Scientist: The target is a hemerythrin-like domain-containing protein from Rhodospirillaceae: MGAWHDGMKVGIEQIDEDHRGLFSILHELDLAIHSGTFVGTEALADILCRMEAYARIHFSREEETQREVGYEGYEENRRQHTELLRTLEAFILRFRAEQVDDPRVTAETIRSFLMVWISEHIVKVDRKMRGRILPWSG

The starting nanobody, numbered sequentially, is: QVQLQESGGGLVQAGGSLRLSCKASGITISNNIMTWYRQAPGKERELVALISKDGTTDTVDSVKGRFTISRDNVQNTVYLEMNNLKPEDTAVYYCNALDLLTALTYWGQGTQVTVSS

A model of the two together, with the target as the first chain:
Amino acid sequence: MGAWHDGMKVGIEQIDEDHRGLFSILHELDLAIHSGTFVGTEALADILCRMEAYARIHFSREEETQREVGYEGYEENRRQHTELLRTLEAFILRFRAEQVDDPRVTAETIRSFLMVWISEHIVKVDRKMRGRILPWSG
Amino acid sequence: QVQLQESGGGLVQAGGSLRLSCKASGITISNNIMTWYRQAPGKERELVALISKDGTTDTVDSVKGRFTISRDNVQNTVYLEMNNLKPEDTAVYYCNALDLLTALTYWGQGTQVTVSS
């Protein structure tokens, strides 16, 4: 499984801090899934809810930066952000309604999906935005 | 009705290879996250490999370099190529589909893989 490392930096301090926060919440989810005692579907939903809230703020910042630098992939990236947020909301609702078969396994699949998604997203942003934004311009 | 049917399991000697197949009906595999899980006797079910909607794959460290997940969207089938099999790979292998729009999951019935020393 992937984790945060310095190679994931994109050179924009607030965006890099947001990415670290996202991985921190994923780590909380991982601990909840692999604990010796099942934490319950409400606890899983609460962690995903914090992920959704954090991601929403981060995506807004990232999209604003993309507009400022004229990132040609802005519209597609915004669409992908919207889809991820809708996915998180769907899982939150199902966990809270206790409408998930084998909730530990489902949460593990979601956690693995999110890890891959976020890691790939950071790489794509890094490749397209590096050098367009001066580190000290704020 | 959604159905996932695994096949390709069996008895194999250590060092050998198997290819598992998961044929899906009632869903389109490229619109889902497709995952292989396994469960050895007395152990919890564990994730083995995942393929995302866009074709990106991931595998757990214990099988990295030995197992490869892939798919054929025309045949609506997901594969798990298993090479250099070890006795600790002995388990029932399950195919799983996760629909990201509805948050619904679907499971196959599993196929037994037994690796003898």

Colleague: All structures and binding effects here are computed, not measured.

Scientist: What does T35D do in the binder's CDR1?

Colleague: It is predicted to diminish binding sharply. T35 only grazes target T109, and with aspartate no reliable pose emerges. Burying a charge there may be costly. The starting design remains the reference.

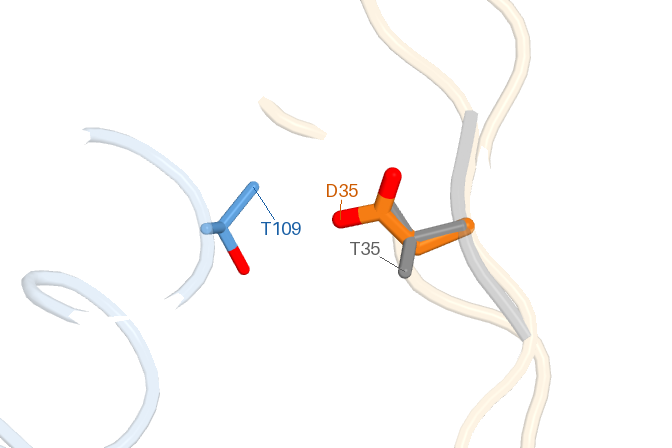
T35D overlaid on the reference pose near target T109, with the old side chain gray, the new orange and target residues blue. The close-ups each come from a single predicted structure, whose polar contacts are dashed; the text follows the consensus of the predictions, so the two can differ.

Scientist: And L98M+L104N in CDR3?

Colleague: Predicted binding is essentially unchanged, so neither stays. M98 keeps leucine's contacts with target F91 and T109 and adds T106 and I110. N104 hydrogen-bonds to target R94, where leucine rested. Binder L100 loses its backbone hydrogen bond to target T87, possibly offsetting the gains.

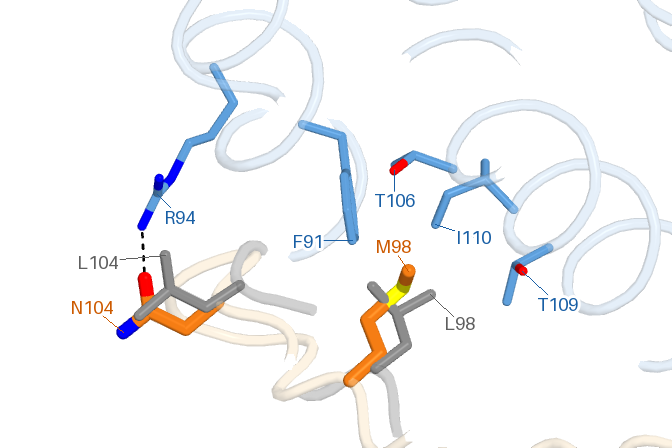
L98M+L104N with target F91, R94, T106, T109 and I110.

Scientist: What about D58T+N96D, in CDR2 and CDR3?

Colleague: This candidate is predicted to diminish binding greatly and is dropped. D58 lay against target V116 and N96 skimmed target T109, but now the pose is uncertain. Another aspartate near T109 may be unwelcome, though the two effects cannot be separated.

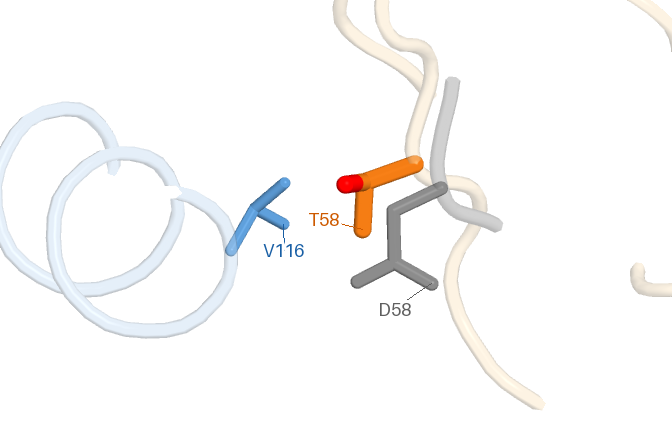
D58T beside target V116.

Scientist: How does L50V fare in CDR2?

Colleague: The shorter side chain is predicted to diminish binding, so leucine stays. Leucine sits against target S112, while valine only brushes target V116, suggesting that reach matters. Binder D58 and T105 gain contacts with target M1 and T106, respectively, but the backbone bond to target T87 disappears.

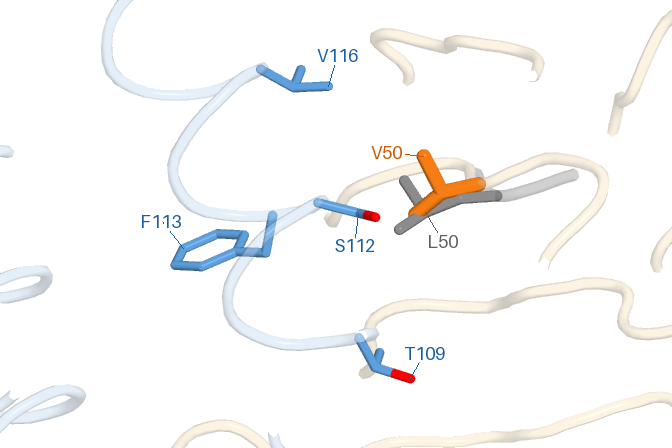
L50V with target T109, S112, F113 and V116.

Scientist: Next, L100F in CDR3?

Colleague: It leaves predicted binding about level and is not kept. The ring retains leucine's contacts with target T87 and F113 and reaches E83, but the backbone bond to T87 goes, perhaps an even trade.

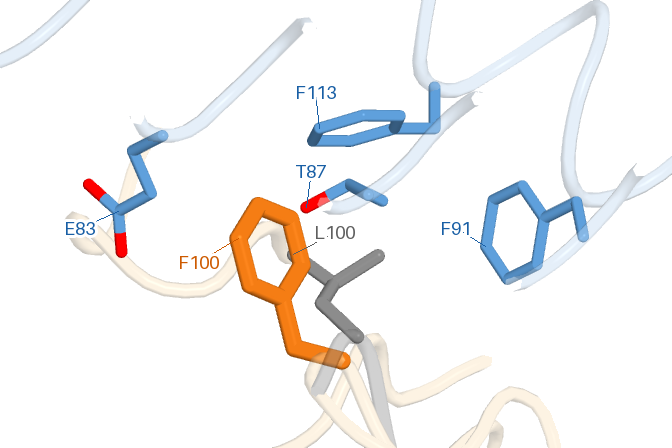
L100F with target E83, T87, F91 and F113.

Scientist: And A103E, in the same loop?

Colleague: Glutamate is predicted to diminish binding, so alanine remains. Both touch target A90, F91 and R94, but no salt bridge appears, and binder L100 loses its bond to target T87. This partly nonpolar patch probably suits a small, uncharged residue.

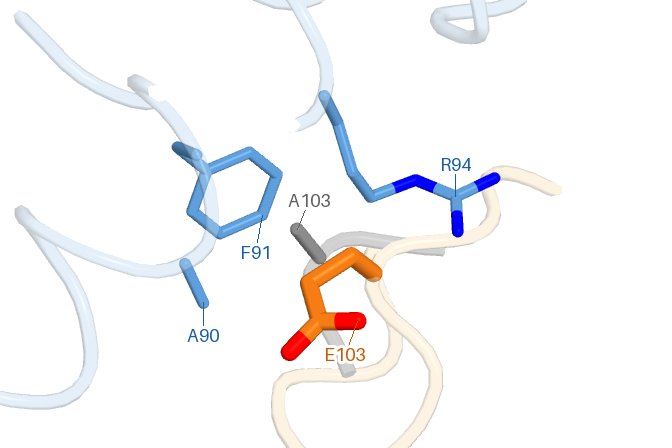
A103E with target A90, F91 and R94.

Scientist: What comes of S52M+T56S in CDR2, together with L100M?

Colleague: The trio is predicted to boost binding and becomes the reference. S52 hardly reached target F113 and V116, whereas M52 nestles against both and W117. S56 loosens threonine's contacts with target V116 and E120, and M100 preserves leucine's contacts and backbone bond. Covering the hydrophobic patch is a plausible explanation, but no replacement is isolated.

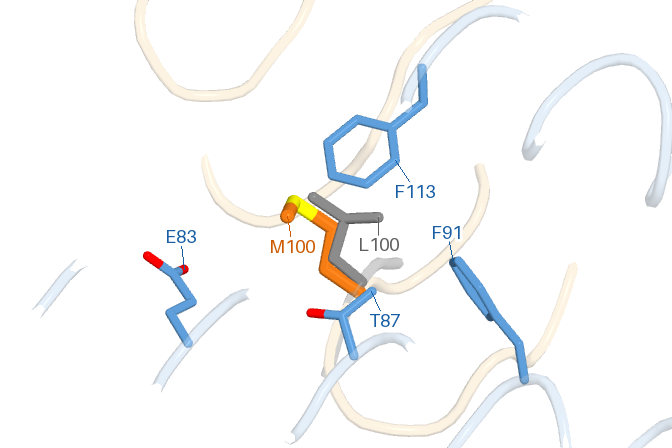
L100M with target E83, T87, F91 and F113.

Scientist: What about L50Y+D54I in CDR2?

Colleague: They are predicted to diminish binding severely, and both are discarded. L50 met target S112 and D54 lightly touched target K124, while the candidate has no dependable pose. Tyrosine may be too bulky, though isoleucine could also contribute.

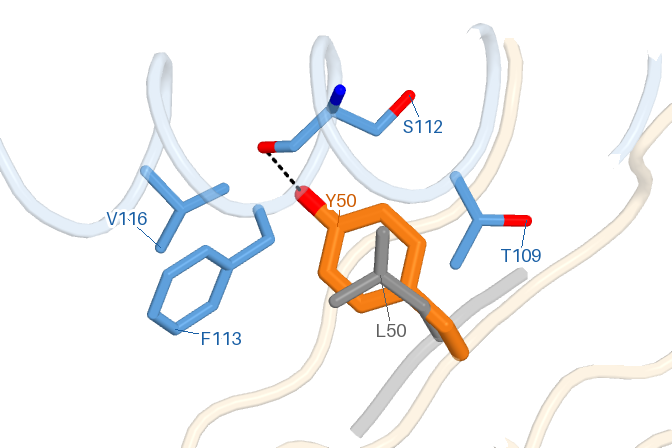
L50Y with target T109, S112, F113 and V116.

Scientist: And L104A in CDR3?

Colleague: The prediction hardly moves, and the reference stands. Alanine gives up most of leucine's contact with target R94, so that contact seems dispensable.

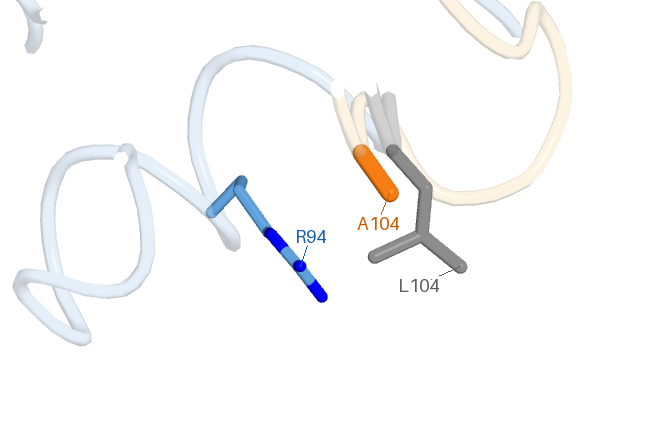
L104A beside target R94.

Scientist: How about K53R in CDR2?

Colleague: Arginine is predicted to diminish binding, so lysine stays. Both form a salt bridge with target E83, and the contacts don't explain the difference.

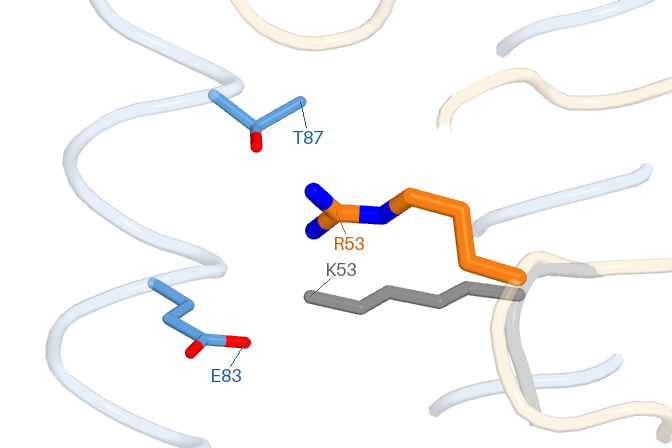
K53R with target E83 and T87.

Scientist: What does T35L+L50N+S56W do across CDR1 and CDR2?

Colleague: It is predicted to diminish binding heavily and is set aside. L35 presses closer to target T109, W56 covers target V116 and E120, and binder M100 gains target F91. However, N50 loses target S112, binder D58 loses V116, and framework Y37 loses its hydrogen bond to T109's backbone. The added bulk may disturb the fit.

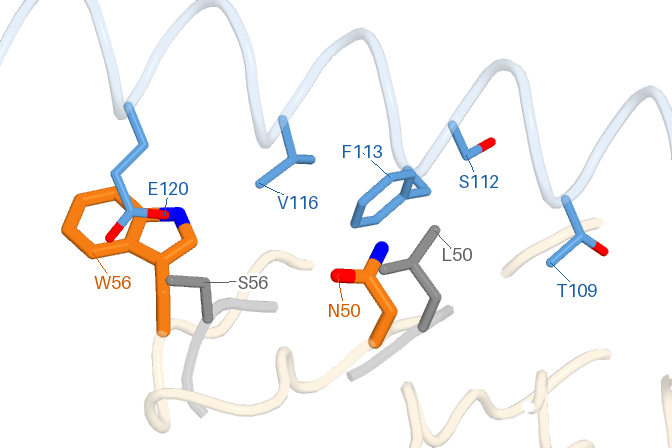
S56W and L50N with target T109, S112, F113, V116 and E120.

Scientist: And D58M in CDR2?

Colleague: This replacement is predicted to boost binding, giving a new reference. Both residues lie against target V116, but methionine's nonpolar chain presumably suits valine better than a carboxylate does. The gain comes despite binder A103 losing contact with target A90.

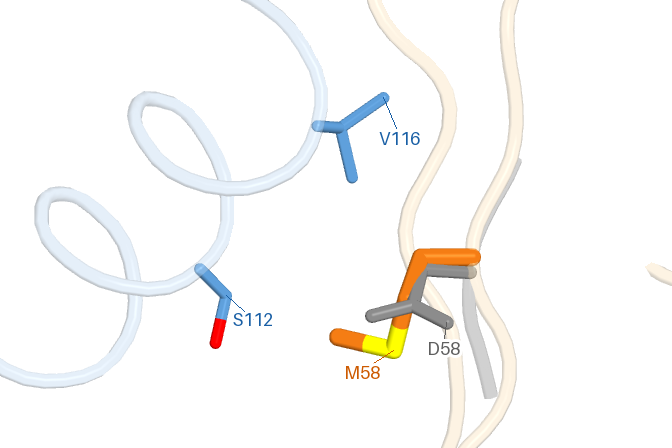
D58M with target S112 and V116.

Scientist: What about D54P+T102S, in CDR2 and CDR3?

Colleague: Together they are predicted to boost binding, and both enter the reference. Neither residue at 54 makes lasting target contact, and S102 keeps threonine's backbone bond to target R94. Binder S56 gains a hydrogen bond to target E120. Proline might steady CDR2, though its share is unknown.

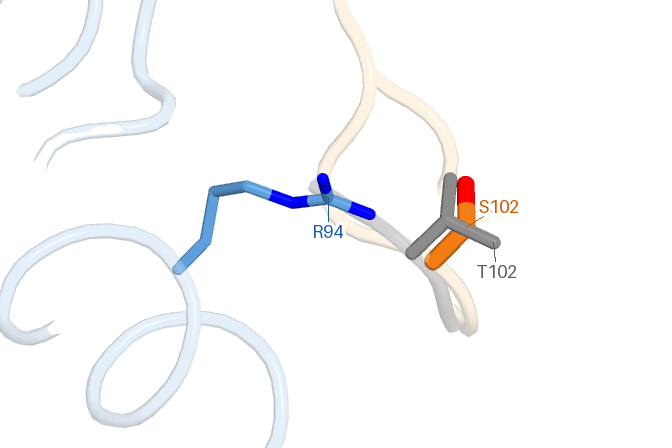
T102S beside target R94.

Scientist: How does L50P+S56R in CDR2 fare with L101I in CDR3?

Colleague: The combination is predicted to diminish binding markedly and is not adopted. R56 replaces serine's hydrogen bond with a salt bridge to target E120 and contacts V116. I101, like leucine, skims target A90. P50 largely surrenders target S112 and F113, while binder M52 and L98 lose target W117 and I110, respectively. Lost hydrophobic contact may outweigh the charge pairing.

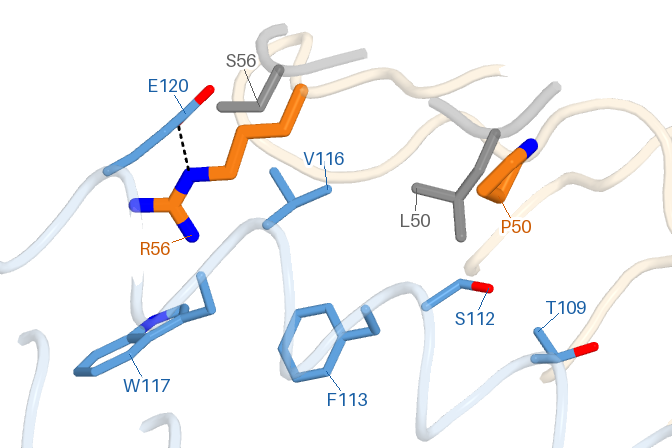
S56R and L50P with target T109, S112, F113, V116, W117 and E120.

Scientist: And S56T with S102R+L104M in CDR3?

Colleague: That is predicted to diminish binding substantially, so the reference holds. T56 touches target E120 without serine's hydrogen bond. R102 keeps the backbone bond to target R94, M104 keeps leucine's contact there, and binder A103 adds a backbone bond. Binder I33 and L98 lose target T109 and T106, respectively. Repulsion between the arginines is possible but unproven.

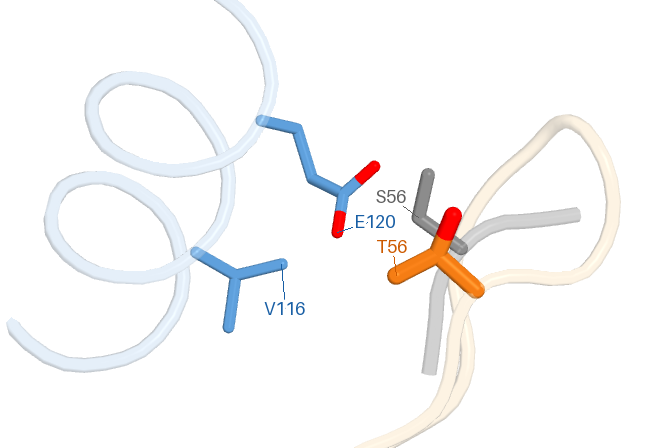
S56T with target V116 and E120.

Scientist: What about L98F+S102E+L104P in CDR3?

Colleague: These are predicted to diminish binding steeply, and none is kept. F98 retains target F91 and I110 but loses T106 and T109. E102 forfeits the backbone bond to target R94, and P104 scarcely reaches that arginine. Binder I33 and L50 lose target T109 and F113, respectively. A rigid proline and bulky ring may reshape the loop.

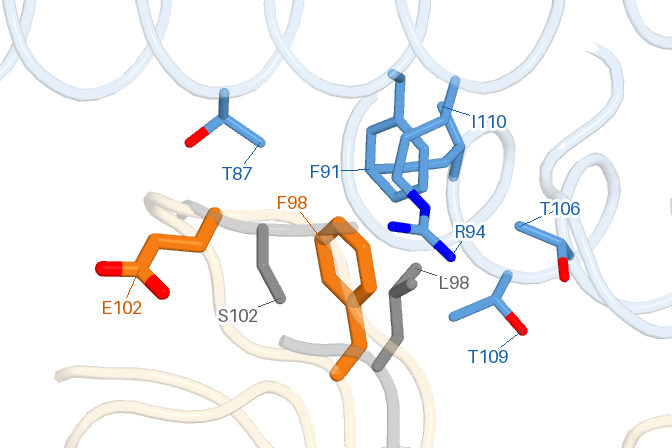
L98F and S102E with target T87, F91, R94, T106, T109 and I110.

Scientist: Which design comes out best?

Colleague: The one carrying S52M+D54P+T56S+D58M+L100M+T102S. These replacements are predicted to boost binding greatly over the start, with a confidently modelled interface: QVQLQESGGGLVQAGGSLRLSCKASGITISNNIMTWYRQAPGKERELVALIMKPGSTMTVDSVKGRFTISRDNVQNTVYLEMNNLKPEDTAVYYCNALDMLSALTYWGQGTQVTVSS

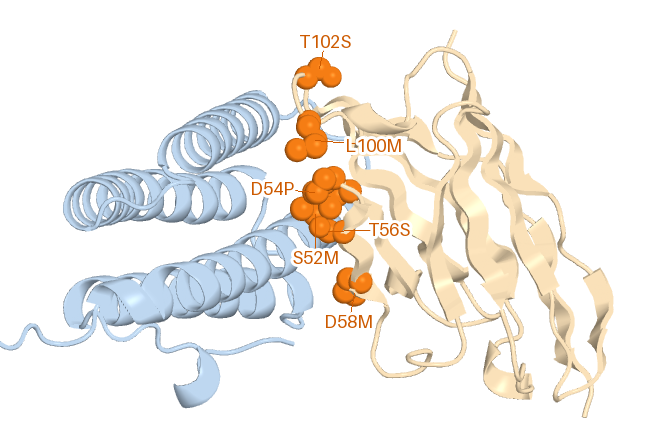
The final complex, with the target pale blue, the binder pale orange and changed side chains as orange spheres.

Scientist: So what does this target want from a binder?

Colleague: The predictions favor nonpolar coverage of its helices. Binder I33, L50, M52 and M100 surround target F113, with M52 also reaching V116 and W117, and M58 meeting V116. Binder L98 and a small A103 cover target F91. Framework Y37, L47 and W107 engage target V105, E108 and T109.

The favored polar links are binder K53 to target E83, S56 to E120, Y37 to V105 and T109, and the backbones of 100 and 102 to T87 and R94. Position 104 tolerates alanine, and 100 accepts several large hydrophobic residues.

The predictions argue against acidic residues at binder 35 and 103, arginine at 53, and shortening L50. Other replacements at 50, larger residues at 56 and charges at 102 also look unfavorable, though that evidence comes only from combinations.